# Fitting a minibinder to a GNAT acetyltransferase

The site on this GNAT family acetyltransferase from Bacillota posed a problem of mixed chemistry. Aromatic and aliphatic side chains lay among acids and arginines, so a binder had to cover greasy surface without burying a charge that lacked a partner.

Target sequence: MITLTPYQPKYRQSTLKRNEAFWGFHRDLVQKTEEQQPDEQERLMMQDLENWTSKDHWLFVILQDEQDVGFVHLQRIGSIVVQLEDVFVDEAMRGQGIASQAILLAEQQAQKIPGIEAMTLQVVTRNEAALRLYHKLGYDTMSMVTLRKEFGENHRDRQAEFLGMTFQI

The starting binder had 72 residues, forming two helices and a tail loop: SPERDDAELMLQFKIRQAAANFLYRVREAIEENAGSPEEEIERLIEALREHYEKTVEHLEELFEFGRAPFNV

Structure prediction before any mutation:
């Protein structure tokens, strides 16, 4: 059974370790190959945790049968919108629908906040897996896109069809 | 790389969101505290500004060390 519990200090070490793994995923995604500075990485992860537990932020720990397996971070943007900022599930626990269930539970938490009318998120077009997940969960309202014209060489190696037009992604 | 380009664009969006939230909260602080001494309102705004600057610095540091500000 998947549940969310508000972050508590007893989850500090596991949350920092998960954020470190999340950080490693991001570095691989952007193809950063530079040597990591362990002291600086630890400082940045602790600063994330401080920010994520501050006013207008909500950090939840994902529990599967009372065992912590991930986190969800939400942030209020303006007066009526909560943004889904970060979702992480332990690699060993992926492929079981845990992230989907955690997001649905986070939506229920956001709806308890007075004045909140919507949840939004931002996802890069190259992340097809995340897009498919969010669309399945009802995130099918699209308002704005960012379009880019390269004045030099275009290094994009994928394409997508949208509204009958081909885009480089 | 396309991945680095997308990460930088997302960083700029998050900085703009932080700036917009800062200005929104400044307006809110002024409106909710209209009867308060001006010095107390100025102190609240200064705290909001410090938080905004710390947020931007943190976002930039994360980007420099390779954290893409992507959701999920």
């Amino acid at each position: 059974m998947i549940t969310l519990t508000p972050y508590q200090p007893k989850y500090r070490q596991s949350t920092l370790k998960r954020n470190e793994a999340f950080w490693g995923f991001h570095r691989d995604l952007v193809q950063k190959t530079e040597e990591q500075q362990p002291d600086e990485q630890e400082r940045l992860m602790m600063q994330d945790l401080e920010n994520w537990t501050s006013k207008d932020h909500w950090l939840f720990v994902i529990l599967q049968d009372e065992q912590d397996v991930g986190f969800v971070h939400l942030q209020r943007i303006g007066s009526i919108v909560v943004q889904l900022e970060d979702v992480f599930v332990d690699e060993a626990m992926r492929g079981q629908g845990i992230a989907s269930q955690a997001i649905l539970l986070a939506e229920q938490q956001a709806q308890k906040i007075p004045g909140i009318e919507a949840m939004t998120l931002q996802v890069v077009t190259r992340n097809e897996a995340a897009l498919r997940l969010y669309h399945k969960l009802g995130y099918d309202t699209m308002s704005m896109v960012t379009l880019r014209k390269e004045f030099g060489e275009n290094h994009r190696d994928r394409q997508a069809e949208f509204l009958g037009m081909t885009f480089q992604i | 790389s396309p991945e680095r380009d997308d990460a930088e664009l997302m960083l700029q969006f998050k900085i703009r969101q932080a700036a917009a939230n800062f200005l929104y909260r400044v307006r809110e602080a002024i409106e909710e505290n209209a009867g308060s001494p001006e010095e107390e309102i100025e102190r609240l705004i200064e705290a909001l500004r410090e938080h905004y600057e710390k947020t931007v610095e943190h976002l930039e540091e994360l980007f420099e060390f390779g954290r893409a500000p992507f959701n999920v």

All structures and outcomes came from computation, and none was confirmed by experiment. Each mutant carried replacements in the binder and was compared with the parent, meaning the best design up to that point.

## 1. F65→Q and R67→K

Binder F65, in helix 2, packed against target W23, E40 and L44 and made a backbone hydrogen bond to R27. In the tail, binder R67 lay against target F22, W23 and H26 and formed salt bridges with D48 and D86.

With both replacements applied, predicted binding persisted about unchanged, and the parent stayed. Q65 kept only target L44, and K67 only W23. The contacts did not explain why so much could be shed.

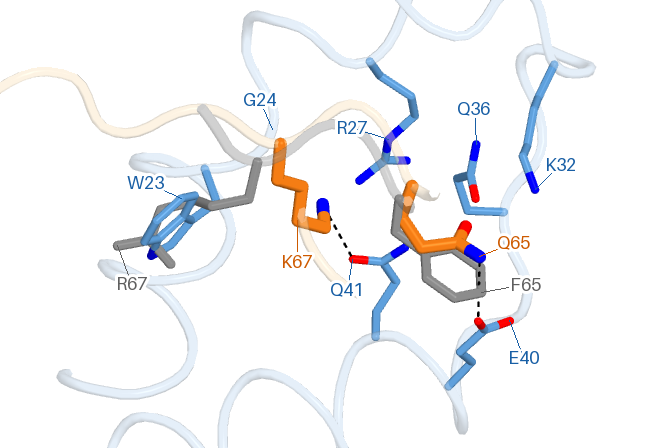
F65→Q and R67→K near target W23, R27 and E40, with old side chains gray, new ones orange and target residues blue. Dashes in these pictures mark polar contacts in a single prediction; the text counts only contacts that most of the models share.

## 2. H58→N and A68→L

Binder H58, in helix 2, packed on target L44, Q47 and D48, hydrogen bonding to the last two. Binder A68, in the tail, touched target H26 and bonded to it through the backbone.

This mutant's affinity was estimated to be lower than the parent's. N58 retained just the bond to target D48, while L68 touched H26 without the backbone bond. Binder F65 and F70 also lost contacts. Either the missing ring or a crowded tail could have been responsible.

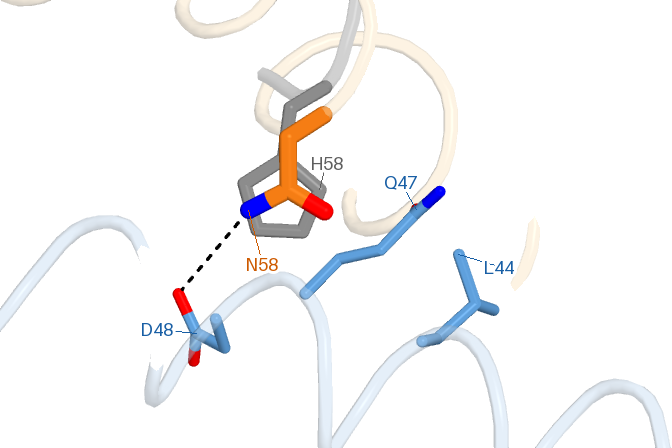
H58→N beside target L44, Q47 and D48.

## 3. G66→N and F70→L

Both positions lay in the tail. Binder G66 only grazed the target around R27, whereas F70 rested on target L29 and V124.

The altered binder's modelled grip stayed much as it was, so the parent remained. N66 packed on target W23 and R27 and hydrogen bonded to R27, while L70 moved to F22, W23 and H26. Binder F65 lost its hold on target W23 and R27, so gains and losses may have cancelled.

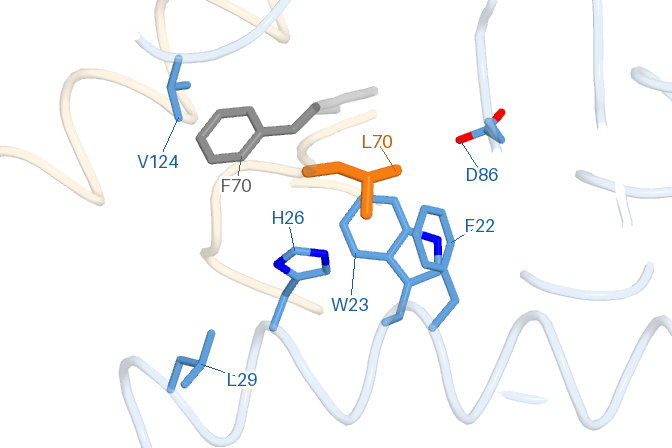
F70→L among target F22, W23, H26, L29 and V124.

## 4. S1→Q and R67→M

Binder S1, at the amino terminus, brushed target Q31. Binder R67 joined the target's aromatic cluster to the acids D48 and D86.

Carrying this pair, the binder was predicted to roughly match the parent, which was retained. Q1 found no stable partner, and M67 packed on target F22 and W23 without salt bridges. In this background, a long nonpolar chain apparently could stand in for arginine.

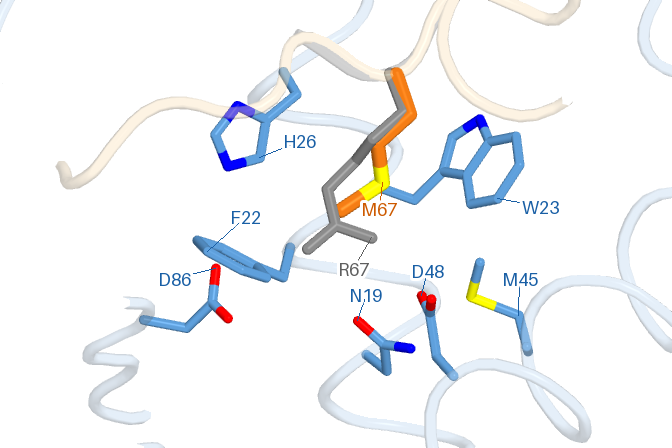
R67→M with target F22, W23, H26, D48 and D86.

## 5. D6→L and G66→S

Binder D6, early in helix 1, packed on target V124 and paired with R156. Binder G66 made only glancing contact from the tail.

My reading of the prediction was a large loss of affinity. The mutant could not be placed on the target with confidence, leaving no contacts to interpret. Leucine cannot form a salt bridge, and serine restricts the backbone more than glycine. Yet asparagine had been tolerated at 66, and the cause remained uncertain.

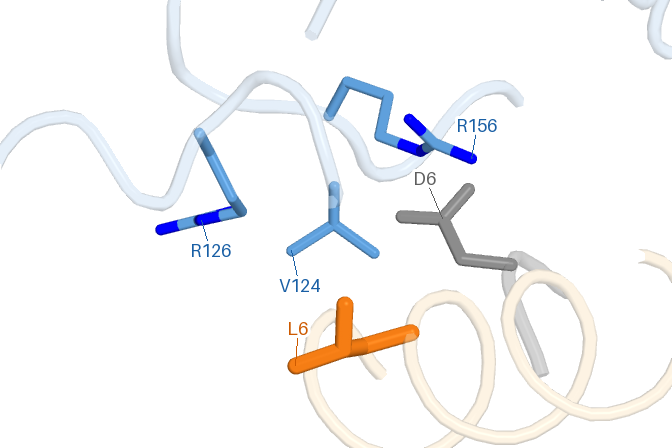
D6→L with target V124, R126 and R156.

## 6. D6→F and F13→S

Here the binder's D6, partner of target V124 and R156, was replaced along with F13, which lay further up helix 1 against target T146.

With these replacements, binding was expected to hold about level, and the parent stayed. F6 packed on target V124, R126 and R156, and S13 hydrogen bonded to Q122. An aromatic face can lie favorably against arginine, which may have compensated for the salt bridge in a way leucine could not.

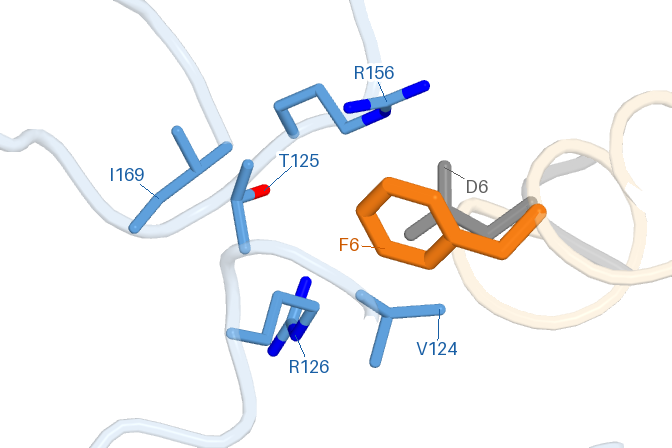
D6→F against target V124, R126 and R156.

## 7. K14→W and A68→F

Binder K14, in helix 1, formed a salt bridge with target E85. Binder A68 sat against target H26.

The estimated affinity fell below the parent's. W14 scarcely reached target E85. F68 kept the backbone bond to target H26 but packed on V30, and binder F70 left target L29. Both mutants with a bulky residue at 68 had fared worse, suggesting limited room, although the lost salt bridge could also have explained this one.

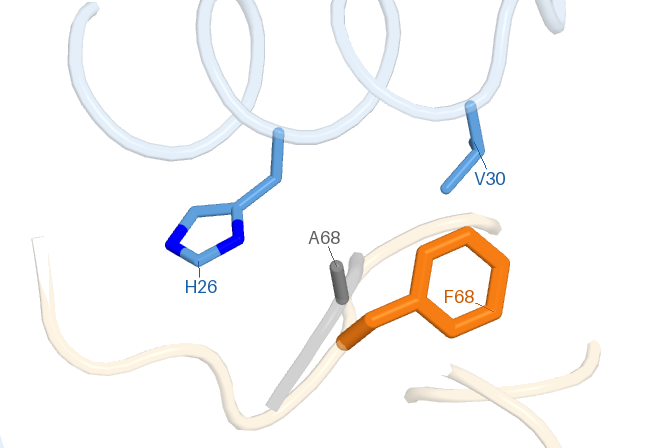
A68→F beside target H26 and V30.

## 8. L62→K and F65→M

These helix 2 residues both touched target W23. Binder F65 also contacted target E40, L44 and R27.

The pair tightened the binder's predicted grip, and this mutant became the parent. K62 still packed on target W23 and added a salt bridge to D48. M65 kept target W23, L44 and the backbone bond to R27, and reached Q37 and Q41. Lysine plausibly suited an aromatic ring bordered by an acid, offering a hydrocarbon stem and a charged tip, but flexible methionine may have shared the credit.

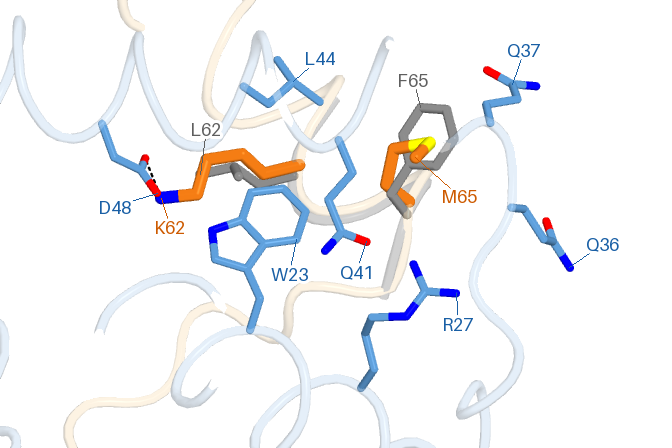
L62→K and F65→M among target W23, Q37, Q41, L44 and D48.

## 9. R4→E and R43→A

Binder R4, in helix 1, just grazed target V30. The binder's own R43, in helix 2, had no lasting contact with the target.

The binder bearing both was predicted to outperform the parent, and replaced it. E4 still only grazed target V30, A43 touched nothing consistently, and binder E64 lost a backbone bond to target K32. The contacts did not explain the gain. Longer-range electrostatics may have contributed, since R4 had lain near target K32 in the starting design.

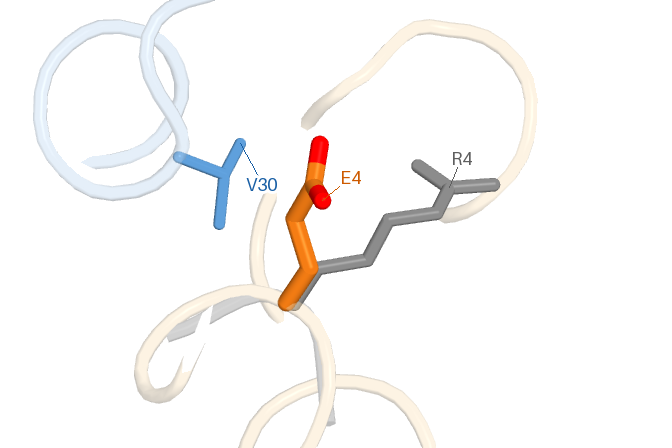
R4→E near target V30.

## 10. Y24→Q and N71→M

Binder Y24, in helix 1, covered target G78 and S79. Binder N71, in the tail, packed on target E85 and had hydrogen bonded to target backbone in the starting design.

I read the prediction as a loss of affinity. Q24 made no persistent contact, and M71 barely reached target N127. Both positions had let go of the target, probably because one lacked a broad ring and the other a polar amide.

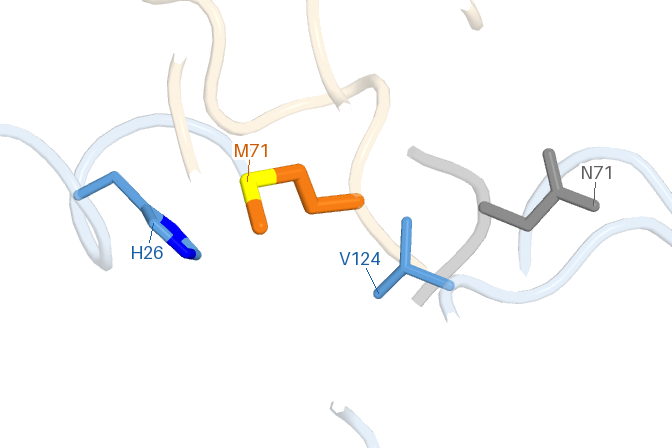
N71→M near target H26 and V124, with the old binder overlaid on the new pose.

## 11. K54→R and E61→Y

In helix 2, binder K54 brushed target Q47 and E50. Binder E61 packed on target L44 and formed a salt bridge with target R43, despite lying near the like-charged E40.

When both were applied, predicted binding weakened sharply. R54 had no steady partner. Y61 packed on target E40 and L44 and hydrogen bonded to E40, but the salt bridge vanished, and binder M65 lost target Q37 and E40. Relieving a repulsion may have been a poor trade for losing an ion pair and disturbing a neighbor.

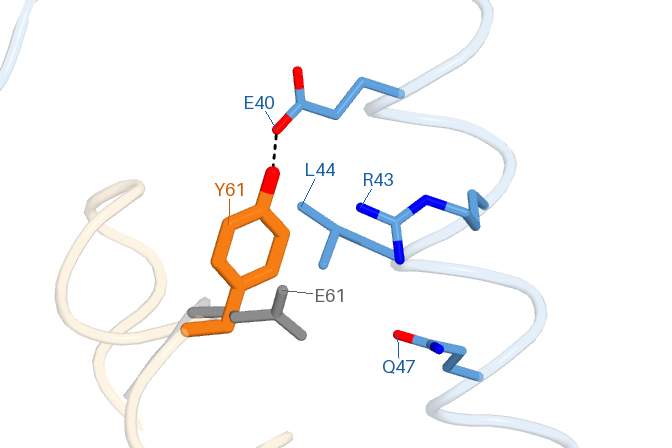
E61→Y with target E40, R43 and L44.

## 12. E3→D and Q17→L

In helix 1, binder E3 packed on target L29 and V30 and paired with R126. Binder Q17 touched target I77 and hydrogen bonded to Q83.

This mutant's affinity was estimated to be far below the parent's. D3 kept the same partners, whereas L17 kept target I77 but could not bond to Q83. That lost bond was a reasonable suspect, although tail contacts also changed and the size of the drop was not fully explained.

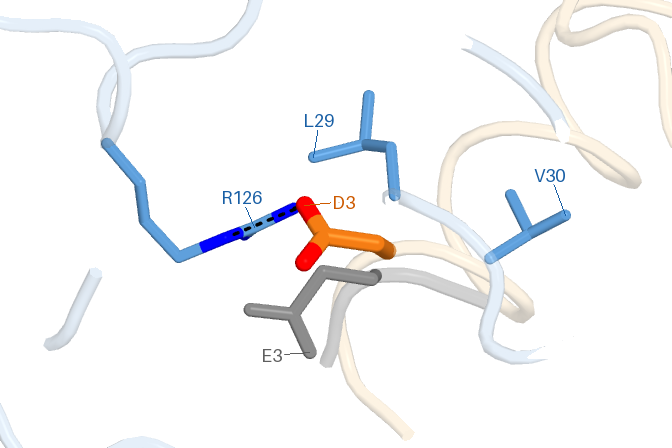
E3→D with target L29, V30 and R126.

## 13. E4→D and R67→K

Binder E4 lay at the fringe of target V30. Binder R67 packed on target F22, W23 and H26, hydrogen bonded to H26 and paired with D86.

These conservative replacements loosened the modelled grip. D4 stayed peripheral. K67 kept the packing but lost both polar interactions, and binder F70 and N71 lost contacts too. Arginine may have helped organize the tail in this parent, though lysine and methionine had been tolerated in the starting background.

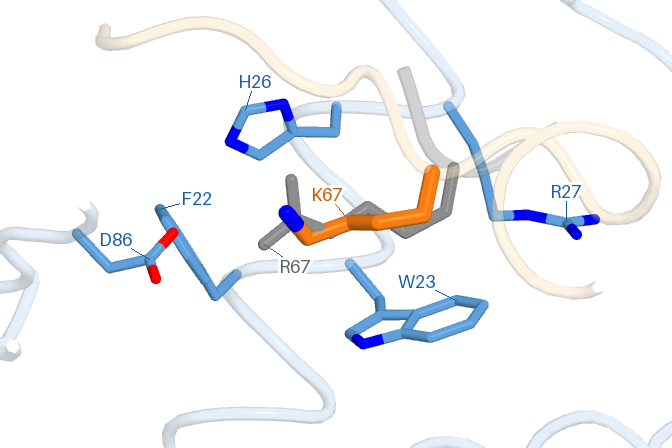
R67→K among target F22, W23, H26 and D86.

## 14. M65→F and R67→K

Binder M65 contacted target W23, R27, Q37, E40, Q41 and L44, while binder R67 linked the aromatic cluster to target D86.

Carrying this pair, the binder was predicted to underperform the parent. F65 made similar contacts, exchanging target Q37 for Q36. K67 again lost the bonds to target H26 and D86. The repetition strengthened the suspicion that this parent favored arginine, without clearing phenylalanine.

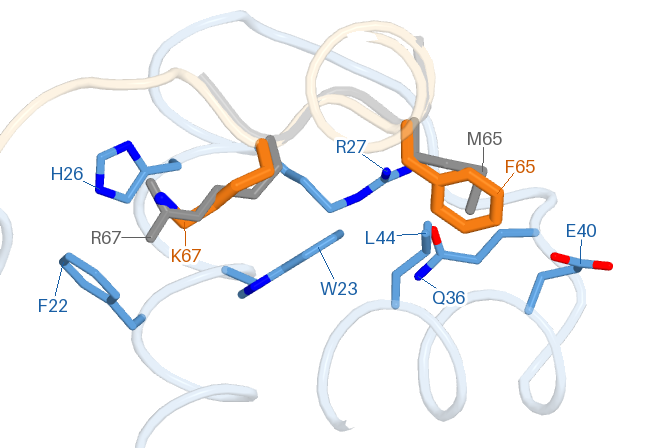
M65→F and R67→K near target F22, W23, H26, E40 and L44.

## 15. E3→M and F70→A

Binder E3 and F70 converged on target L29. E3 also engaged target V30 and R126, and F70 engaged H26 and V124.

My reading was a large predicted loss of affinity. M3 barely met target R126, A70 made no stable contact, and the binder shifted, costing M65 and R67 some contacts. Removing charge and bulk together probably unseated this part of the interface.

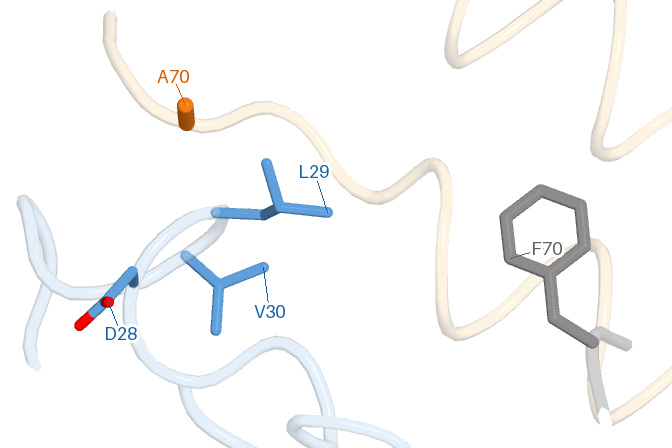
F70→A near target D28, L29 and V30, with the old binder overlaid on the new pose.

## 16. L9→D and N21→F

In helix 1, binder L9 only skimmed target R148. Binder N21 touched target I77 and hydrogen bonded to the backbone of R76 and G78.

With both applied, predicted binding strengthened, and the mutant became the parent. D9 formed a salt bridge with target R148, while F21 spread across D56, R76, I77 and G78. The new ion pair, the broader packing or both could have outweighed the lost hydrogen bonds.

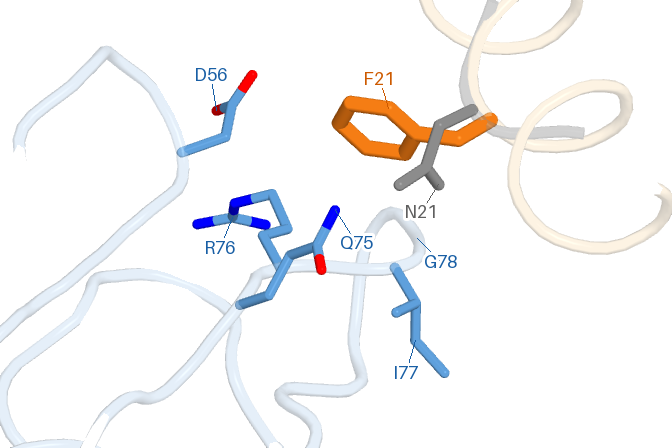
N21→F against target D56, R76, I77 and G78.

## What the predictions favored

The best design was mutant 16, which combined R4→E, L9→D, N21→F, R43→A, L62→K and F65→M. It had a confidently modelled interface and was predicted to bind far better than the start.

Final sequence: SPEEDDAEDMLQFKIRQAAAFFLYRVREAIEENAGSPEEEIEALIEALREHYEKTVEHLEEKFEMGRAPFNV

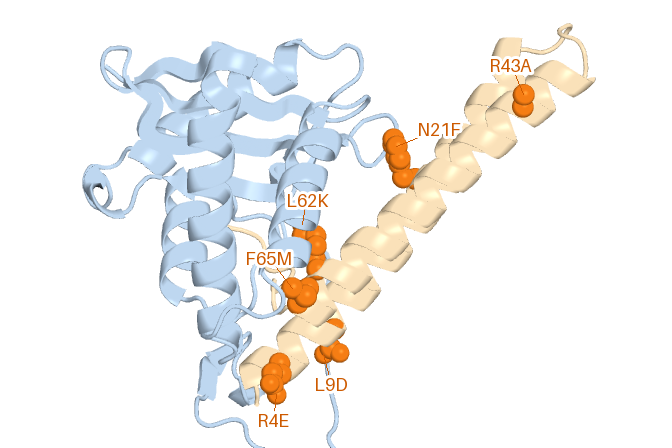
The final complex, with the target pale blue, the binder pale orange and side chains differing from the start as orange spheres.

Because replacements came in pairs, preferences at single positions remained inferences. In helix 1, the predictions favored acids at binder positions 3, 6 and 9, facing target R126, R156 and R148, although phenylalanine was tolerated at 6. Further along, they favored binder K14 opposite target E85, Q17 bonding to target Q83, and aromatic rings at 21 and 24 over the target loop around G78.

In helix 2, the favored arrangement placed binder H58 and K62 at target D48, an acid at 61 against target R43, and methionine at 65. In the tail, it placed binder R67 between the target's aromatic cluster and D86, a small residue at 68, a sizeable hydrophobe at 70 and an amide at 71.

The predictions argued against adding bulk at binder position 68, stripping the side chain at 70, and making 3, 17 or 71 nonpolar. They also warned against giving up a salt bridge merely to escape a nearby like charge.